# Variants of a minibinder against RuvC

The starting design was a 64-residue minibinder that lay along an exposed strand of the crossover junction endodeoxyribonuclease RuvC from Candidatus Saccharibacteria. All structures and binding outcomes described here were computed, not measured.

Target sequence: MRILGIAPGTGICGFGVIEVKQTGRAKMIDNGVIATPPHTPLSERLLDIYESMHEIIKLNKPDCVSIEKLFFTKNITTGISVAEARGVVLLVCKQHELPTFEYTPNEIKKTMTGYGSADKKQMQEMVKLHLDLASVPKPDDAADALAAAITHSLMHRF

Starting design: MIFLRFPEEAGGKAVHVYMRTPEGVQIYRYLTLEQAREKVEKTKDPETKEYWRIVFRHLIMEQR

Here is the predicted structure of the unmutated complex.
Amino acid sequence: MRILGIAPGTGICGFGVIEVKQTGRAKMIDNGVIATPPHTPLSERLLDIYESMHEIIKLNKPDCVSIEKLFFTKNITTGISVAEARGVVLLVCKQHELPTFEYTPNEIKKTMTGYGSADKKQMQEMVKLHLDLASVPKPDDAADALAAAITHSLMHRF
Amino acid sequence: MIFLRFPEEAGGKAVHVYMRTPEGVQIYRYLTLEQAREKVEKTKDPETKEYWRIVFRHLIMEQR
Repeated sequence: MRILGIAPGTGICGFGVIEVKQTGRAKMIDNGVIATPPHTPLSERLLDIYESMHEIIKLNKPDCVSIEKLFFTKNITTGISVAEARGVVLLVCKQHELPTFEYTPNEIKKTMTGYGSADKKQMQEMVKLHLDLASVPKPDDAADALAAAITHSLMHRF
Repeated sequence: MIFLRFPEEAGGKAVHVYMRTPEGVQIYRYLTLEQAREKVEKTKDPETKEYWRIVFRHLIMEQR
């Protein structure tokens, strides 16, 4: 079972792919970011996300997608909102007929650490631990995407 | 289009770059900071040059 995790962002969208064995053990298959040039028109930035998502899905062939669900809008003054990026991601997932699941930041933190109030460093250390990584994943958006994928693997039996 | 993949074995010193240019989808594996700087300097197409600036900035941030 391969899970594609997505952390939608305004200038950077994180992605992570994990493979969960029948034993329940997970390993990292891929990790990275989609970027868009600052100060380019919104429609071109959305197209960049769209094209990148298609390539990432073709490359990794996930069985499902786990998307971080951000409900906080206080800091959306960048050139593209999280909602717009998330919408494009959902569209591409539907085109590939991929089941999609959404988890809030609090659900991810609680699943990963046992505490909804965990900080970024605690989250990143738990990602490293769960996937037996040599180092803490960076940048933050890439780590958040892996955490979303791990959360799904722990909350949903396959 | 531009996205980066982070090979774990590179430890932040190199990335895989996927980008669309006028020549099509280009793939660069294990691209280093020095190579990214060189691409920024040598690329003539403005859109592709901006993609290389994104790569360069990412690698700079990972080196600090």

The binder's first strand paired with the target through backbone hydrogen bonds from I2, L4 and F6 to target A35, V33 and N31, respectively. Between them, binder F3 lay against target F15, I34 and a neighbouring helix, and binder R5 formed a salt bridge with target D30. Binder M1, Y18 and R20 also met that helix, while the binder's second helix reached target loop residues P37 and P139. Each round mutated the best design so far, termed the parent; all mutations were in the binder.

## Round 1: M1H+I2V+F6Q

When M1H+I2V+F6Q was introduced, predicted binding weakened greatly. In the parent, M1 had rested against target E51, S52 and E55, I2 against target A35, and F6 among target N31, G32, V33, P139 and A142. The variant could not be placed reliably. Polar glutamine may have suited the largely nonpolar F6 site poorly, but the mutations were not separated.

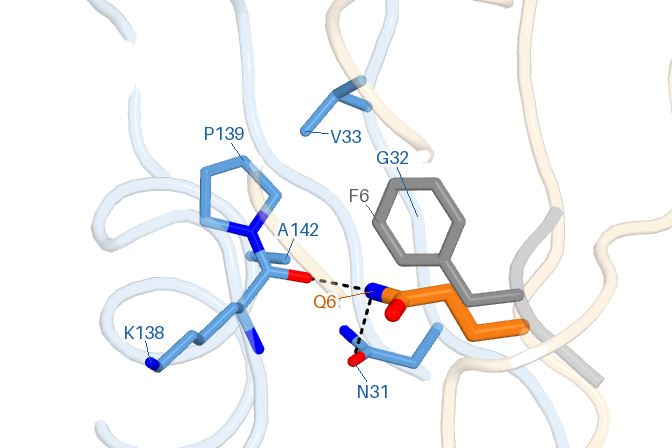
F6Q, with the old side chain in gray, the new one in orange, and target N31, G32, V33, K138, P139 and A142 in blue. These views use one predicted model apiece and draw its polar contacts as dashes; a bond that most other predictions lack is treated as absent in the text.

## Round 2: F6V

F6V alone was predicted to leave the binder holding the target far less tightly. No dependable binding mode emerged. The short, branched valine presumably could not span the space between target V33 and P139 as the ring had.

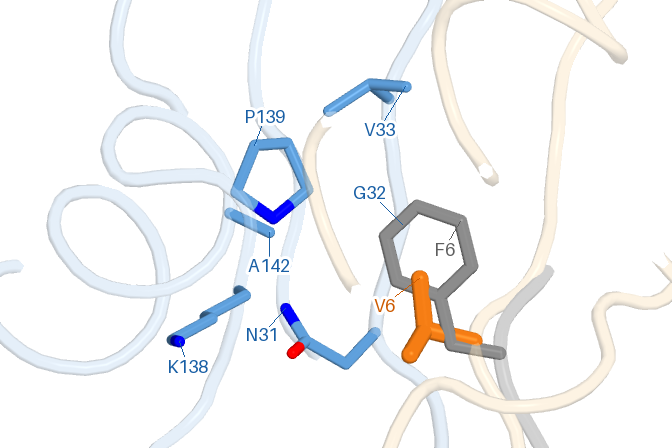
F6V beside target N31, V33, P139 and A142.

## Round 3: I2L

The I2L variant was set against the parent, and its predicted binding was superior. Both residues touched target A35 and made the same backbone hydrogen bond to it, so the contacts did not explain the gain. I2L was carried forward.

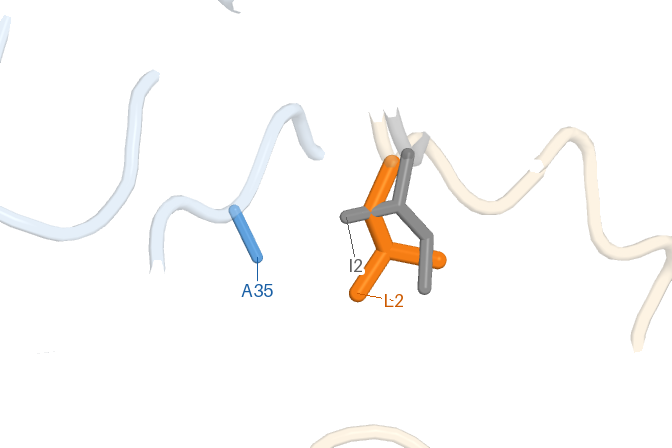
I2L next to target A35.

## Round 4: R5H+T48V+M61E

R5H+T48V+M61E was flagged in the prediction as far looser than the parent. Binder R5 had paired with target D30, whereas T48 and M61, in the second helix, had no persistent target contact. The variant's placement was uncertain. Histidine, shorter than arginine and mostly neutral, plausibly forfeited the salt bridge, although the helix mutations may have contributed.

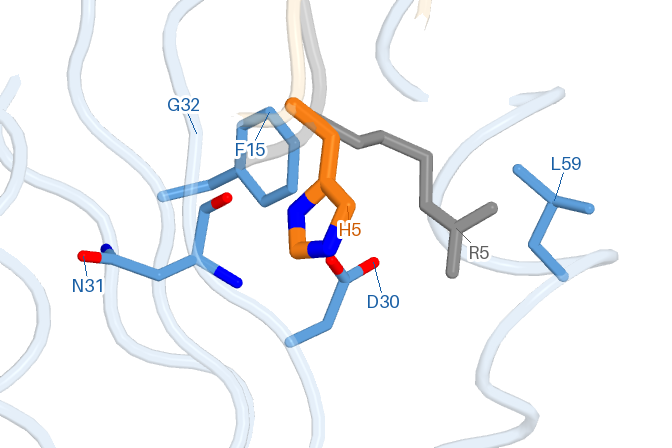
R5H laid onto the parent's pose, near target F15, D30 and L59.

## Round 5: L2V+R5E+Y51Q

Introducing L2V+R5E+Y51Q sharply weakened modelled binding. The mutations shortened the side chain beside target A35, put a negative charge opposite target D30, and removed a tyrosine that touched target P37 and hydrogen-bonded to target D48. No reliable pose remained. Charge repulsion was one possible cause among several.

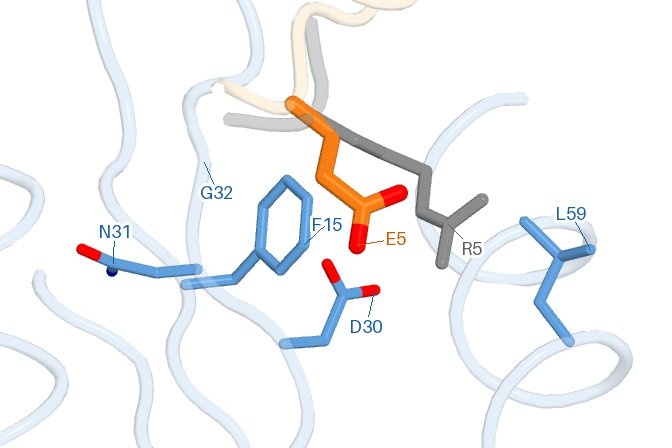
R5E superimposed on the parent's pose, with target D30, N31 and G32.

## Round 6: E62L

E62L was expected to leave the binder gripping the target more tightly. The glutamate, late in the second helix, had only grazed target K138 and P139, whereas leucine settled against K138. Binder H58 also gained contact with target V33, and binder M61 with target P139. A nonpolar side chain against the lysine's hydrocarbon stem may have seated this end of the helix more closely. E62L was retained.

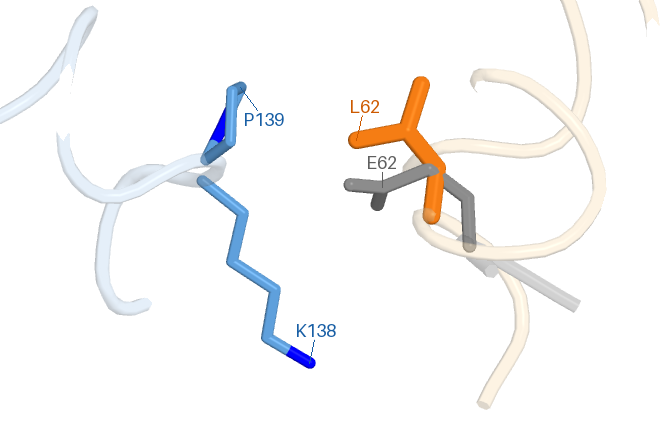
E62L alongside target K138 and P139.

## Round 7: R5Y

Compared with the parent, R5Y showed far inferior computed binding. The complex could no longer be modelled with confidence. Tyrosine could not supply a positive charge opposite target D30, so this single mutation suggested that the salt bridge mattered, though the ring's bulk may also have interfered.

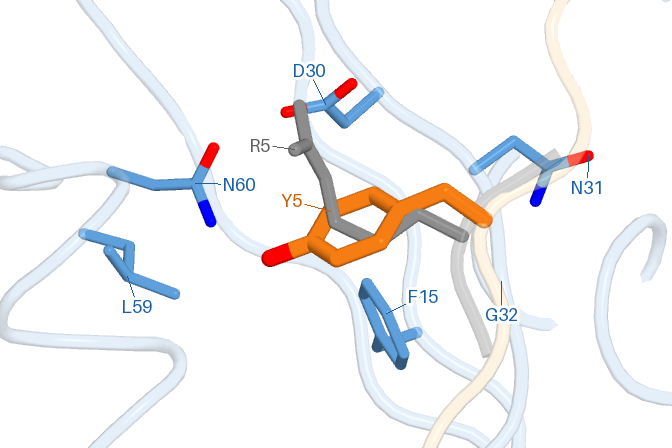
R5Y near target F15, D30, L59 and N60.

## Round 8: L4W

L4W came out looser than the parent in the prediction. Tryptophan kept the leucine's backbone hydrogen bond and contact with target V33, and also reached target A35. However, binder H58 lost target V33 and binder M61 lost target P139, suggesting that the large ring crowded the second helix away.

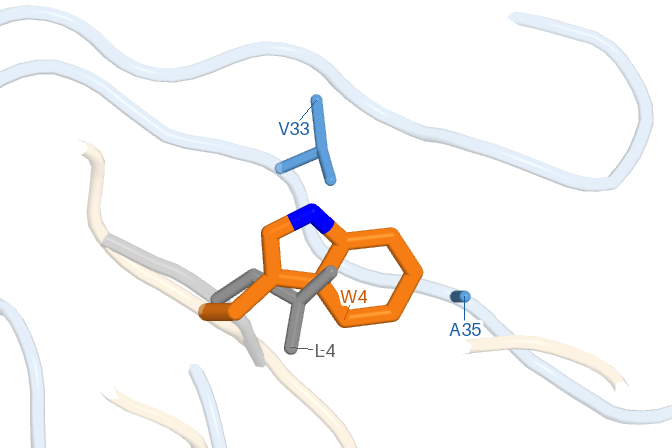
L4W with target V33 and A35.

## Round 9: E50M+I54Y+M61F

With E50M+I54Y+M61F in the second helix, predicted binding weakened. Binder M50 and Y54 stayed against target P37 and added target T40 and A35, respectively, while F61 remained on target P139. Meanwhile, binder F6 lost target K138 and binder H58 lost target V33. Added bulk may have shifted the helix, but no single mutation could be blamed.

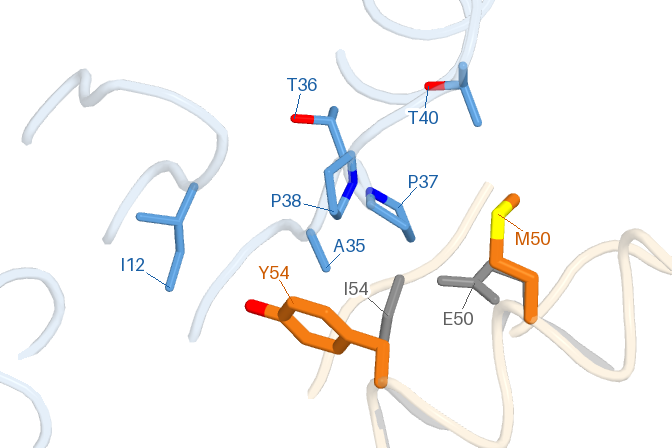
I54Y and E50M near target A35, P37 and T40.

## Round 10: M1F+Y18W+R20M

M1F+Y18W+R20M was predicted to leave the binder much less tightly bound. Binder F1 touched target D48, E51 and E55 but lacked the methionine's backbone hydrogen bond to D48 and contact with target S52. Binder W18 stayed on target L59, and M20 gave up the arginine's salt bridge to target E51. The lost polar interactions may have outweighed a new contact between binder E8 and target L133.

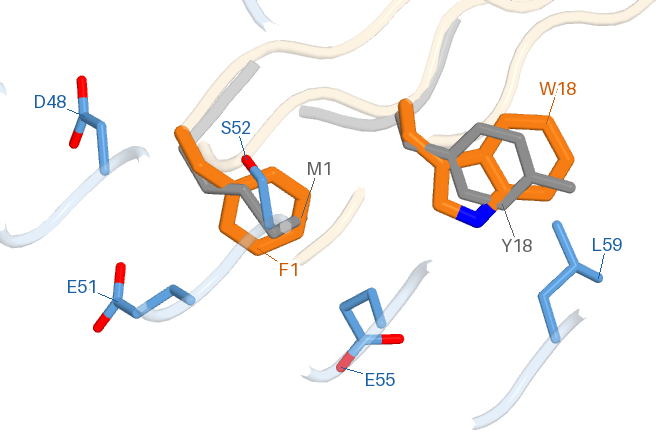
M1F and Y18W with target D48, E51, S52, E55 and L59.

## Round 11: L2F+F6L+Y18E

Set against the parent, L2F+F6L+Y18E had far inferior modelled binding. It enlarged the residue paired with target A35, removed the ring between target V33 and P139, and placed a charge beside nonpolar target L59. Without a trustworthy pose or single mutants, these effects could not be disentangled.

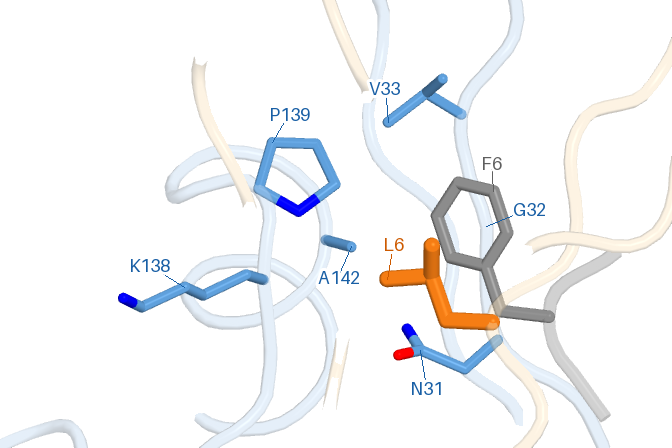
F6L amid target N31, V33, P139 and A142.

## Round 12: L4P

The prediction flagged L4P as far looser than the parent. Leucine had touched target V33 and hydrogen-bonded to its backbone; the variant had no well-defined placement. Proline lacks an amide hydrogen and constrains the backbone, so it probably disrupted the strand pairing.

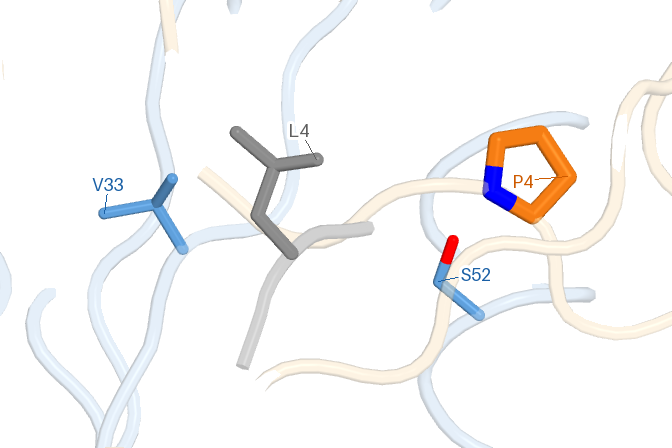
L4P laid onto the parent's pose, with target V33 and S52.

## Round 13: K39R

When K39R was introduced, predicted binding was essentially unchanged. Neither residue at this first-helix position made lasting contact with the target, consistent with a neutral exchange of like charges. The parent was kept.

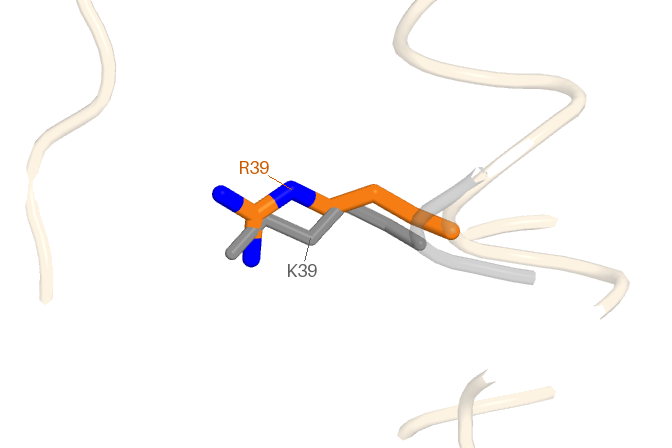
K39R, with no target residue close enough to be drawn.

## Round 14: Y51M

Y51M was computed to leave the binder less tightly bound. Methionine only brushed target P37 and lost the tyrosine's hydrogen bond to target D48, and binder E50 also lost contact with that proline. Tyrosine seemed to suit this site by offering a ring to the proline and a hydroxyl to the aspartate.

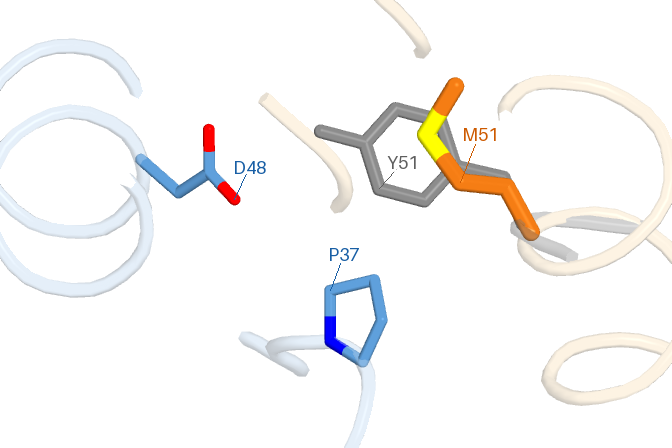
Y51M beside target P37 and D48.

## Round 15: E47K+H58F+R64Q

Against the parent, E47K+H58F+R64Q showed superior predicted binding. Binder K47 formed a salt bridge with target E44, where the glutamate had no stable partner. Binder F58 kept the histidine's contact with target V33 and extended to nonpolar target I12 and P139. The terminal Q64 made a backbone hydrogen bond to target K138, which the arginine had scarcely reached. Any of these could have helped, and all were carried forward.

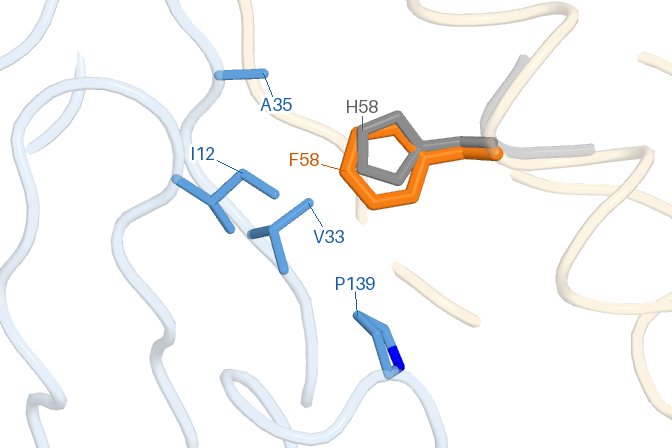
H58F with target I12, V33, A35 and P139.

## Round 16: F6A

F6A was flagged by the prediction as looser than the parent. Alanine preserved the backbone hydrogen bond to target N31 but lost the ring's contacts with target G32, V33, P139 and A142. Binder E8 also lost target M28, and binder F58 lost target I12. The penalty was milder than for F6V, perhaps because this parent had more support elsewhere.

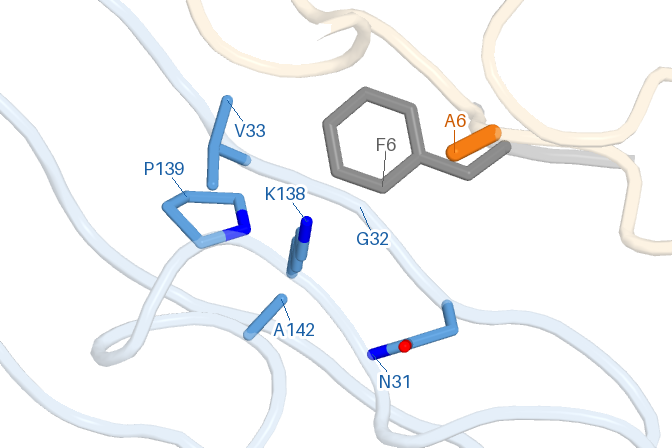
F6A near target N31, G32, V33, P139 and A142.

## Final design: I2L+E47K+H58F+E62L+R64Q

The best design was the variant from round 15. Its interface was modelled with confidence, and its predicted binding was far better than that of the starting design.

Final sequence: MLFLRFPEEAGGKAVHVYMRTPEGVQIYRYLTLEQAREKVEKTKDPKTKEYWRIVFRFLIMLQQ

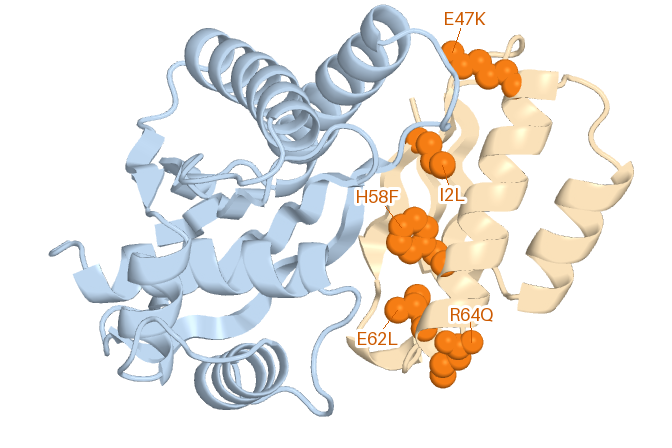
The final complex, with the target in pale blue, the binder in pale orange and side chains that differ from the start as orange spheres.

## What the predictions favoured

The predictions favoured an unbroken binder strand pairing with target N31, V33 and A35, with leucine at positions 2 and 4, arginine at 5 facing target D30, and phenylalanine at 6 between target V33 and P139. Binder F3 lay against target F15, I34 and I56 but was never varied. Along the target helix, binder M1, Y18 and R20 were preferred as a set.

In the binder's second helix, the predictions favoured tyrosine at 51 for target P37 and D48, and nonpolar leucine at 62 for target K138. A positive charge at 47, phenylalanine at 58 and a terminal glutamine were favoured in combination. They disfavoured proline or tryptophan at 4, loss of the arginine at 5, smaller side chains at 6, and the combined substitution of methionine at 50 and aromatic rings at 54 and 61. Extra contacts at a mutated position did not improve predicted binding when neighbouring contacts were lost.